# Two Helices on a CHAD Domain: A Walk Through the Edits

The surface that matters here is a greasy groove between helices, with charged residues at both ends. It belongs to a CHAD domain-containing protein from Streptomyces, and the binder covering it is a 74-residue minibinder built from two helices and a loop. Every structure and every effect reported here is computed, resting on how a structure prediction model judged the interface; nothing was measured.

Target sequence: MRASQRDADTLTAFEPLRYGARHLLATAETQLAQLPENTVQSRWVYQLGVLRDALDRLDELHEQWLETRDALPATARPGTADFDDALAEHHAESWSYLDDWATHGKALREINSAARKARSPLAPIPVPAPVRRSAARK

Starting binder sequence: NKKKYKYRKVLFKFIKFLLLLALDILDDDKDDDDDDDDDDDILLFLFEAAKAAVAKILEVEEEEEEEEEEEEEA

Predicted complex (target, then binder):
């Protein structure tokens, strides 16, 4: 049986993805904080919060899976009920947070696009907002 | 096994989204290529990691289909 090897291979491949996703999220949070308020969609704040919570939960669930796997008896091999039920529970707890990223991740592209437009000198400039930190922008 | 298939389907969507996002940001950064090489390195790392993760998911799906066939015969 190769189920534990497949599980280990899947987890190893996933680690850099969480790291990269966290970097992309941090970039978008910085971009959002610097955008003029009249260019910001209010849902973006909510969506970034969902994405951040999902990553934090995925990290926690990964650590919980490692603890659960290590606590299983030696007889609980892949294919037995003990192992398969624990892995299924881990998948059931994890998939909704992955789905959060698939559903709401478009906010990262939208925020990046808005930030790029705010840098463009050819774009029409929205009504200037006197309270923004746009003094560093032209 | 429904939970397993749902997890993998969503995992694939997540990886595909990260690939598309990384490519989109890399294209936007071409005009400003002096000092942001660290960000490009992270995005390229993510791109390669996402390709490897897709390959692993497909390999796992093939191996589990083989195991399910063997269990039905036993």
């Amino acid at each position: 049986m190769r189920a534990s090897q497949r599980d280990a291979d899947t987890l190893t491949a996933f680690e850099p993805l969480r790291y990269g996703a966290r970097h992309l999220l941090a970039t978008a949070e910085t971009q959002l904080a610097q955008l003029p308020e009249n260019t910001v969609q209010s849902r973006w704040v909510y969506q970034l919060g969902v994405l951040r919570d999902a990553l934090d939960r995925l990290d926690e669930l990964h650590e919980q899976w490692l603890e659960t796997r290590d606590a299983l008896p030696a007889t609980a091999r892949p294919g037995t009920a003990d192992f398969d039920d624990a892995l299924a529970e881990h998948h059931a707890e994890s998939w909704s947070y992955l789905d959060d990223w698939a559903t709401h991740g478009k906010a990262l592209r939208e925020i990046n696009s808005a930030a790029r437009k705010a840098r463009s000198p050819l774009a029409p400039i929205p009504v200037p907002a006197p309270v923004r930190r746009s003094a560093a922008r032209k | 096994n429904k939970k397993k298939y749902k997890y993998r389907k969503v995992l694939f969507k997540f990886i595909k989204f990260l690939l598309l996002l990384a490519l989109d940001i890399l294209d936007d950064d071409k005009d400003d290529d002096d000092d942001d090489d660290d960000d490009d390195d992270i995005l390229l790392f993510l791109f390669e990691a996402a390709k490897a993760a897709v390959a692993k998911i497909l390999e796992v799906e093939e191996e589990e289909e083989e195991e399910e066939e063997e269990e039905e015969e036993a």

On the target, the groove is lined by Phe14, Leu17, Leu24, Trp95, Leu98 and Trp101. Arg2, Arg6 and Asp7 sit towards one end, Arg109 and Arg116 towards the other. The binder's helix 1 filled the groove with Tyr7, Val10, Leu11, Phe14, Phe17, Leu18 and Leu21. Its helix 2 lay along the target's first helical stretch, with Ile42, Phe45, Leu46 and Ala49 against the groove wall and Glu63 and Glu67 near Arg6. This was the first baseline.

## K3A/L43E

Against the target, the K3A/L43E mutant's predicted interface was likely equal to the baseline's, so the baseline stayed. Binder Lys3, early in helix 1, had only grazed target Ala92, and Ala3 did the same. Leu43, in helix 2, had lightly touched target Leu24; Glu43 held no steady contact. Both edits fell where little was at stake, which probably explains the result.

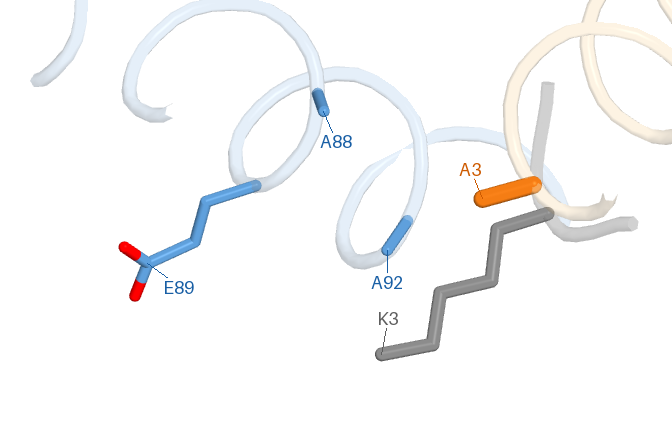
Close-up of K3A, with the old side chain in gray, the new one in orange and target residues Ala88, Glu89 and Ala92 in blue. These views use one predicted model apiece and draw its polar contacts as dashes; some don't hold up in repeat predictions, and the text doesn't count them.

## Y7N/L46N

For the Y7N/L46N mutant, the predicted strength of binding shrank, and the baseline was kept. Binder Tyr7, in helix 1, had lain against target His91, Ser94, Trp95 and Leu98. Leu46, in helix 2, had packed against Leu17, Gly20 and Leu24. Neither asparagine was placed reliably. A likely reason is that small polar side chains replaced larger ones at two greasy contacts, though the pair cannot be separated.

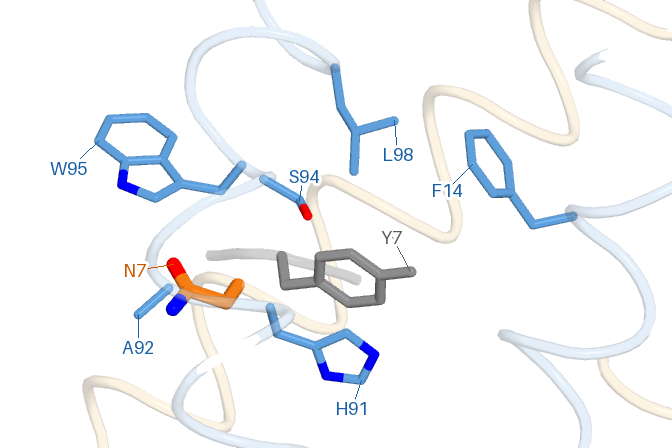
Close-up of Y7N, with target residues Phe14, His91, Ala92, Ser94, Trp95 and Leu98 drawn.

## L20I/D24L

The L20I/D24L mutant was predicted to bind the target just as the baseline did, and was not carried forward. Both positions lie late in helix 1, where Leu20 and Asp24 had each made only slight contact with target Arg109. The model gave no dependable position for either new side chain. With so little contact to lose, an even result is unsurprising.

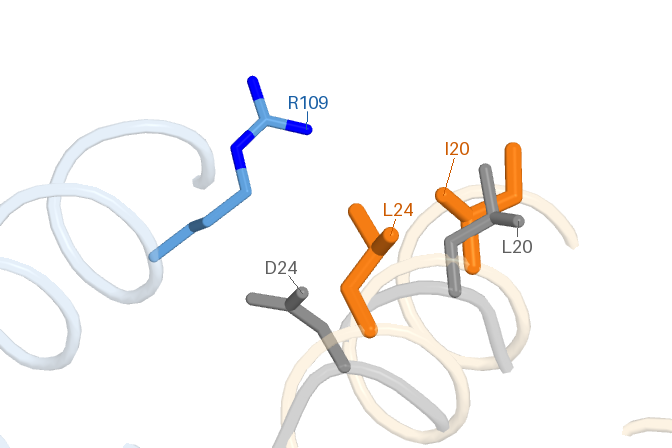
Close-up of D24L and L20I, with target residue Arg109 drawn.

## F45W/E59I

With F45W/E59I, the binder likely ranked alongside the baseline, which stayed in place. In helix 2, Phe45 had rested on target Pro16, while Glu59 had no steady partner. The placements of Trp45 and Ile59 were both uncertain. Trp45 is still large and aromatic, so it may have kept much of what Phe45 offered.

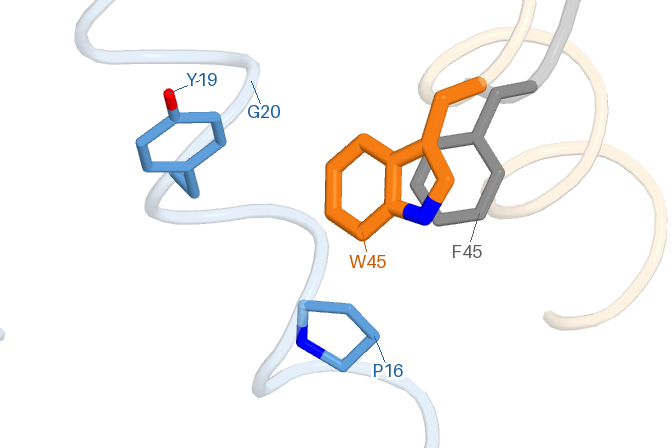
Close-up of F45W, with target residues Pro16, Tyr19 and Gly20 drawn.

## F14K/E67P

The F14K/E67P mutant's predicted interface was likely worse than the baseline's, and the edits were dropped. Binder Phe14, in the middle of helix 1, had packed against target Phe14, Ala21, Leu98 and Trp101. Glu67, in helix 2, had formed a salt bridge with Arg6. Neither replacement settled into a trustworthy position. A charged lysine in a greasy pocket is a plausible cause, but proline also disrupts helices, and nothing here separates the two.

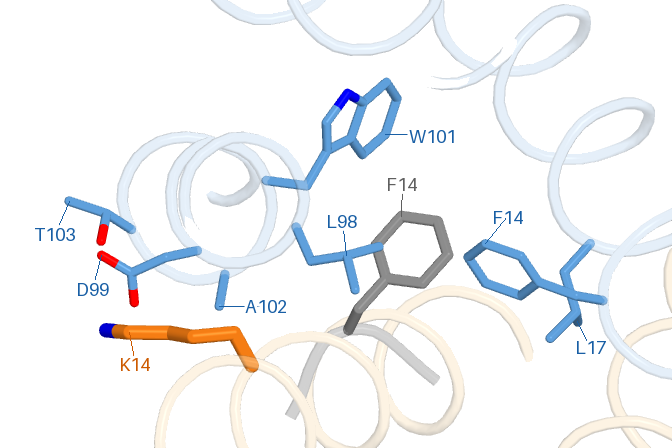
Close-up of F14K, laid onto the earlier design's pose, with target residues Phe14, Leu17, Leu98, Asp99, Trp101, Ala102 and Thr103 drawn.

## I42F

For the I42F mutant, the predicted strength of binding grew, and it became the new baseline. Ile42, near the start of helix 2, had packed on target His23 alone. Phe42 reached Gly20, His23 and Leu24, presumably because its ring is larger. Further along the helix, the salt bridge to Arg6 passed from Glu67 to Glu59, and Val60 came to rest on Asp7. This edit was made alone, so the gain belongs to it.

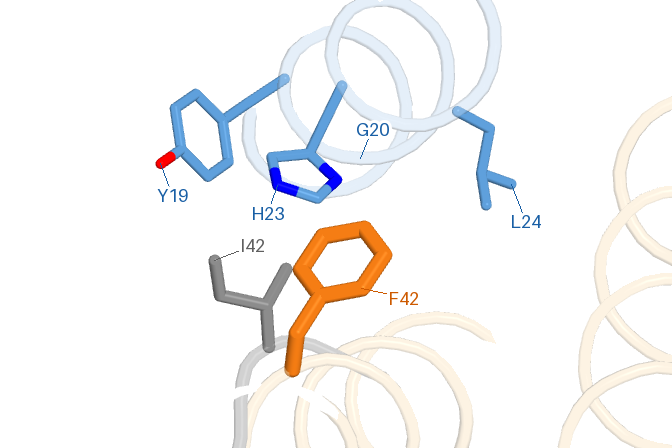
Close-up of I42F, with target residues Tyr19, Gly20, His23 and Leu24 drawn.

## Y7R/L46Y

The Y7R/L46Y mutant was predicted to bind the target far more loosely, and the baseline held. Tyr7 was still packed against target His91, Ser94, Trp95 and Leu98, whereas Leu46 now made only light contact with Leu17, Gly20 and Leu24. Neither new side chain could be placed with confidence. Arginine brings a charge to a largely greasy site, which may account for much of the drop, but Tyr46 could have contributed.

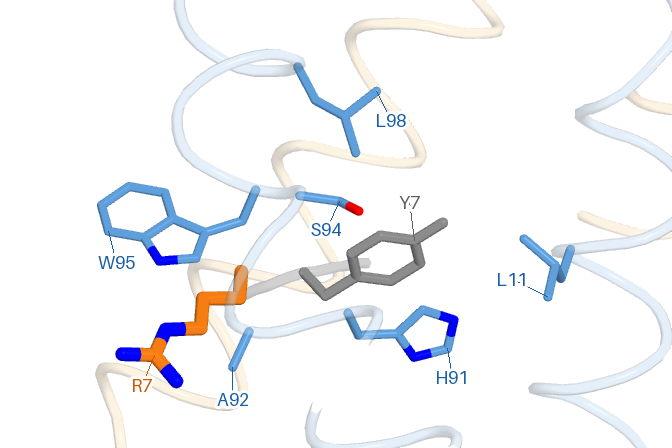
Close-up of Y7R, with target residues Leu11, His91, Ala92, Ser94, Trp95 and Leu98 drawn.

## D24S/E64A

With D24S/E64A, the binder likely ranked below the baseline, which was retained. Asp24, in helix 1, had lightly touched target Arg109. Glu64, in helix 2, had packed on Ala3 while sitting near Asp7, a residue of like charge. The new side chains had no reliable positions. The contacts do not really explain this result: one was slight, and the other came with some expected repulsion.

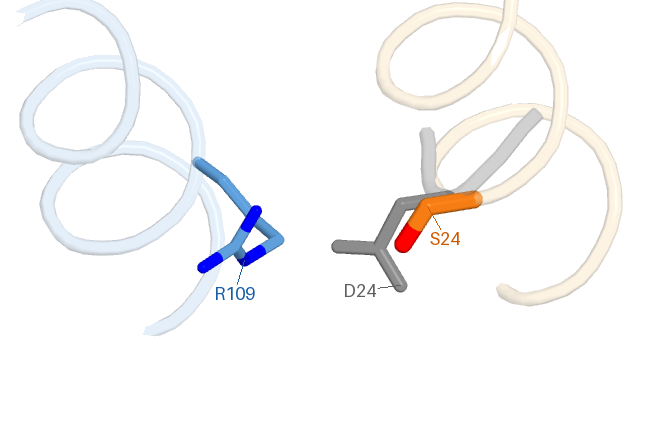
Close-up of D24S, with target residue Arg109 drawn.

## R8A/L11K/I15V/E59L

The predicted interface of the R8A/L11K/I15V/E59L mutant was likely worse than the baseline's, so none of its edits was kept. In helix 1, Arg8 had paired with target Asp7, Leu11 had packed on Phe14 and Leu98, and Ile15 had packed on Leu17. In helix 2, Glu59 had paired with Arg6. All four replacements were poorly defined. Removing two charge pairs and placing a lysine among greasy residues could together explain the loss, but no single edit can be blamed.

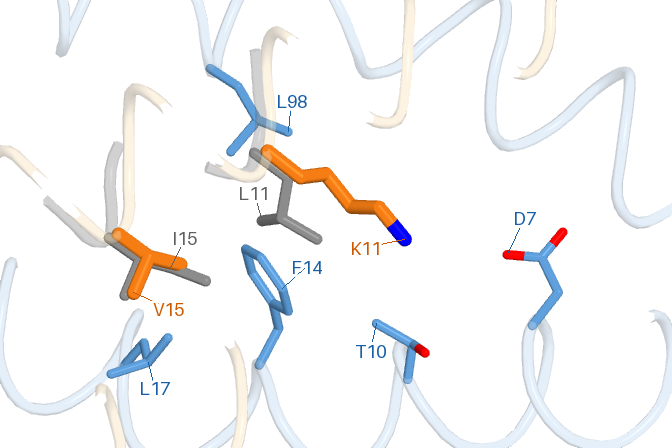
Close-up of L11K and I15V, with target residues Asp7, Thr10, Phe14, Leu17 and Leu98 drawn.

## L46F

For the L46F mutant, the predicted strength of binding shrank, and the baseline stayed. This was a lone edit in helix 2, so the effect is its own. Leu46 had made light contact with target Leu17, Gly20 and Leu24, and the position of Phe46 was unclear. The ring is as greasy as leucine but bulkier, so poor fit is a reasonable suspicion.

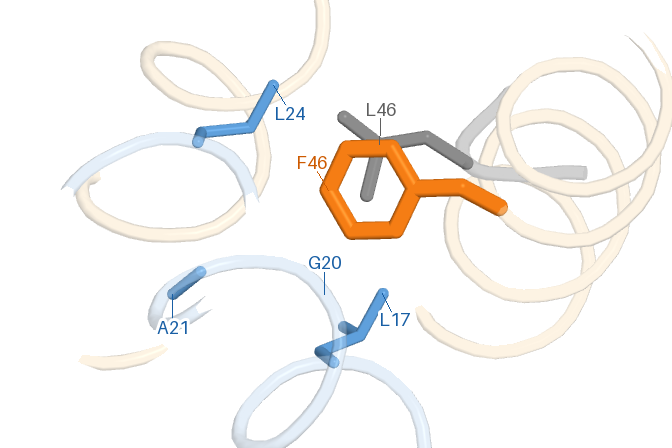
Close-up of L46F, with target residues Leu17, Gly20, Ala21 and Leu24 drawn.

## D39F

The D39F mutant was predicted to bind the target just like the baseline, and was not adopted. Asp39, at the start of helix 2, had no steady partner. Phe39 packed on target His23 and Thr27, but elsewhere Leu18 lost its packing on Leu17 and Glu59 its salt bridge with Arg6. The new contact may simply have been offset by those losses.

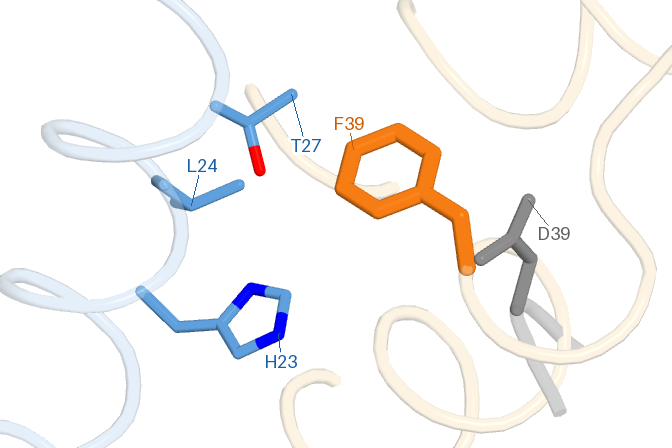
Close-up of D39F, with target residues His23, Leu24 and Thr27 drawn.

## K6F/Y7N/R8K/A49M

With K6F/Y7N/R8K/A49M, the binder likely ranked below the baseline, which was kept. In helix 1, Lys6 had packed on target Trp95, Tyr7 on His91, Ser94, Trp95 and Leu98, and Arg8 had paired with Asp7. In helix 2, Ala49 had packed on Leu17. None of the new side chains was placed dependably. Losing the aromatic ring at position 7 may have hurt, as Y7N was also part of an earlier weaker mutant, but neither test isolated it.

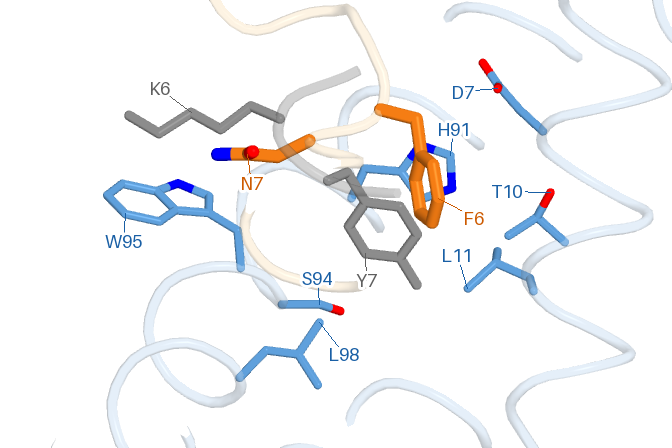
Close-up of Y7N and K6F, with target residues Asp7, Thr10, Leu11, His91, Ser94, Trp95 and Leu98 drawn.

## K4D/D28K/L46M/E71A

The predicted interface of the K4D/D28K/L46M/E71A mutant was likely better than the baseline's, and it became the new baseline. In helix 1, Lys4 had no steady contact; Asp4 packed on target Ala88 and His91 and hydrogen-bonded to His91, despite lying near Asp7. Neighboring Lys3 gained a salt bridge with Glu89. In the loop, Lys28 gave up Asp28's salt bridge with Arg116. In helix 2, Met46 packed more firmly on Leu17 and Gly20 than Leu46 had, while position 71 was idle before and after. The new contacts at positions 4 and 46 are the likeliest source of the gain, though their shares are unknown.

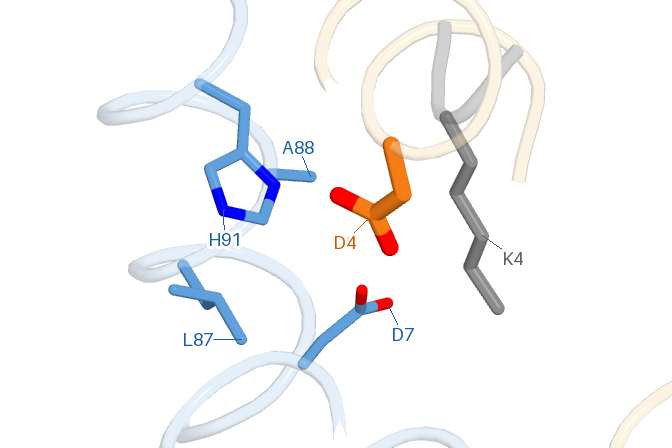
Close-up of K4D, with target residues Asp7, Leu87, Ala88 and His91 drawn.

## Y7F/V10L

For the Y7F/V10L mutant, the predicted strength of binding grew by a large margin, and it replaced the baseline. Both edits sit in helix 1. Tyr7 had packed on target Leu11, His91, Ser94, Trp95 and Leu98; Phe7 kept most of these and added Phe14, but not Trp95. Leu10 stayed on Trp95 and Leu98, as Val10 had, and let go of Asp99. Phe7 keeps the aromatic ring without the polar hydroxyl, which plausibly suits this greasy site, but the two edits were never tested apart.

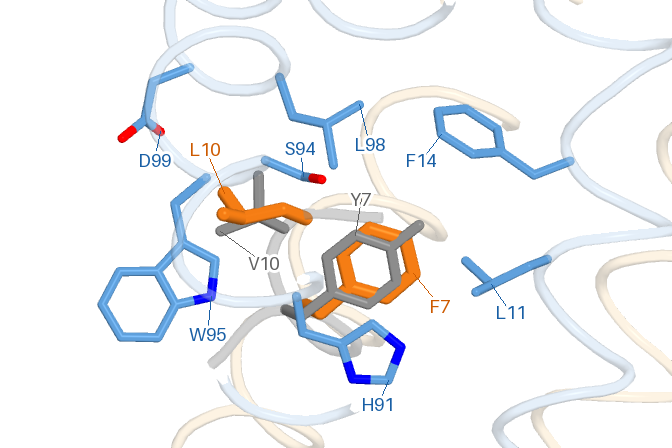
Close-up of Y7F and V10L, with target residues Leu11, Phe14, His91, Ser94, Trp95, Leu98 and Asp99 drawn.

## D24E/D32E

The D24E/D32E mutant was predicted to bind the target just as the baseline did, so the baseline stood. In helix 1, Glu24 kept Asp24's salt bridge with target Arg109 and packed on it too. In the loop, Asp32 had barely met Arg119, while Glu32 paired with both Arg116 and Arg119. Meanwhile, Asp27 lost its salt bridge with Arg116. Charge pairs were largely exchanged, which fits the even result.

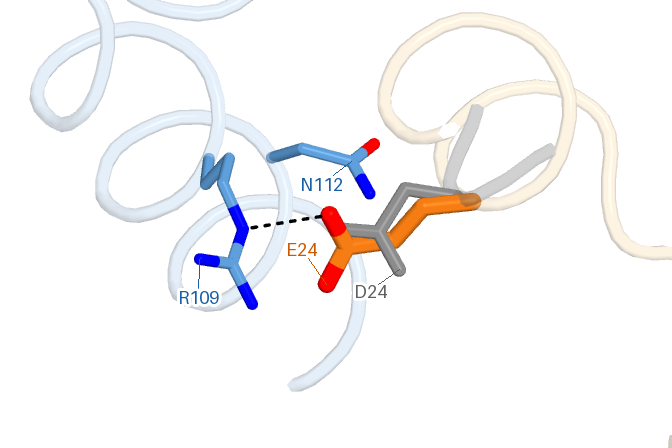
Close-up of D24E, with target residues Arg109 and Asn112 drawn.

## E59Q

With E59Q, the binder likely ranked alongside the baseline, and the edit was not taken up. Glu59, in helix 2, had packed on target Arg6 and formed a salt bridge with it. Gln59, which carries no charge, only brushed against Arg6, and Glu63 lost its salt bridge with Arg2. Those losses would suggest a weaker interface, so the contacts do not explain why the prediction held steady.

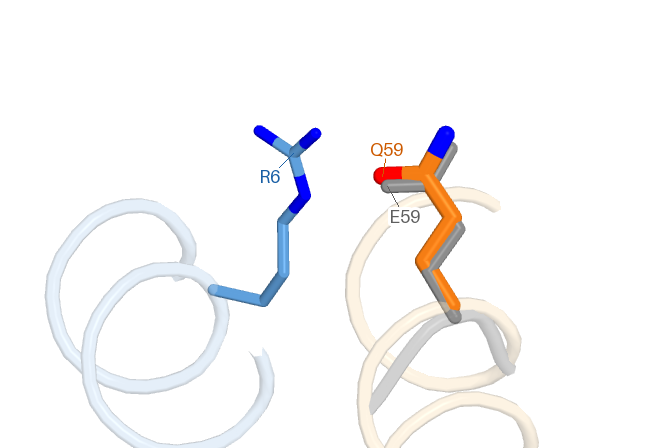
Close-up of E59Q, with target residue Arg6 drawn.

## The Design That Stood at the End

The best design overall was the Y7F/V10L mutant, which also carried I42F and K4D/D28K/L46M/E71A. Its predicted binding was far better than the starting design's.

Best design sequence: NKKDYKFRKLLFKFIKFLLLLALDILDKDKDDDDDDDDDDDFLLFMFEAAKAAVAKILEVEEEEEEEEEEAEEA

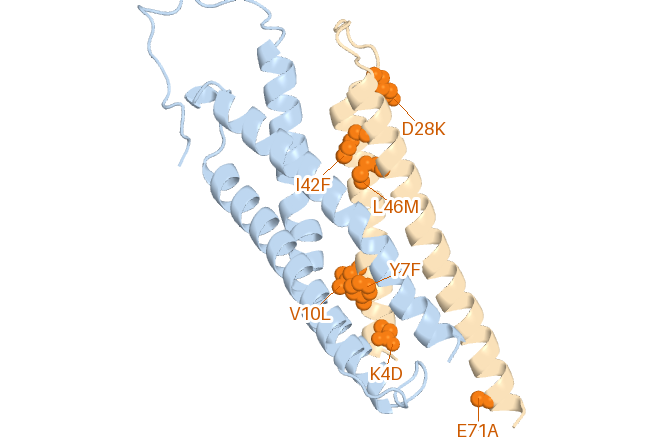
The whole final complex, with the target in pale blue, the binder in pale orange and the side chains that differ from the start shown as orange spheres.

## What This Target Wants from a Binder

The predictions favor a greasy, well-fitted helix 1 along the target's groove. Position 7 stands out: phenylalanine appeared in the most improved mutant, while asparagine and arginine appeared only in weaker ones, always with other edits. Leucine at 10 arrived with Phe7, so its share is open. Positions 11 and 14 pack on target Phe14 and its neighbors, and lysine at either came only in weaker mutants, so charge there is best avoided.

On helix 2, position 42 favors a large aromatic side chain against Gly20, His23 and Leu24, the clearest lesson here because that edit was tested alone. Position 46 is fussier. Phenylalanine alone weakened the prediction, and asparagine and tyrosine featured in weaker mutants, while methionine came with a gain. A flexible, greasy, unbranched side chain seems the better choice.

Around the rim, acidic side chains suit target Arg2, Arg6 and Arg109, and Asp4 can meet His91. Yet single charge pairs look replaceable: losing the one at 59 alone changed little, and a better mutant gave up the one at 28. The predictions therefore favor securing the greasy core first, then treating the charged edge as support.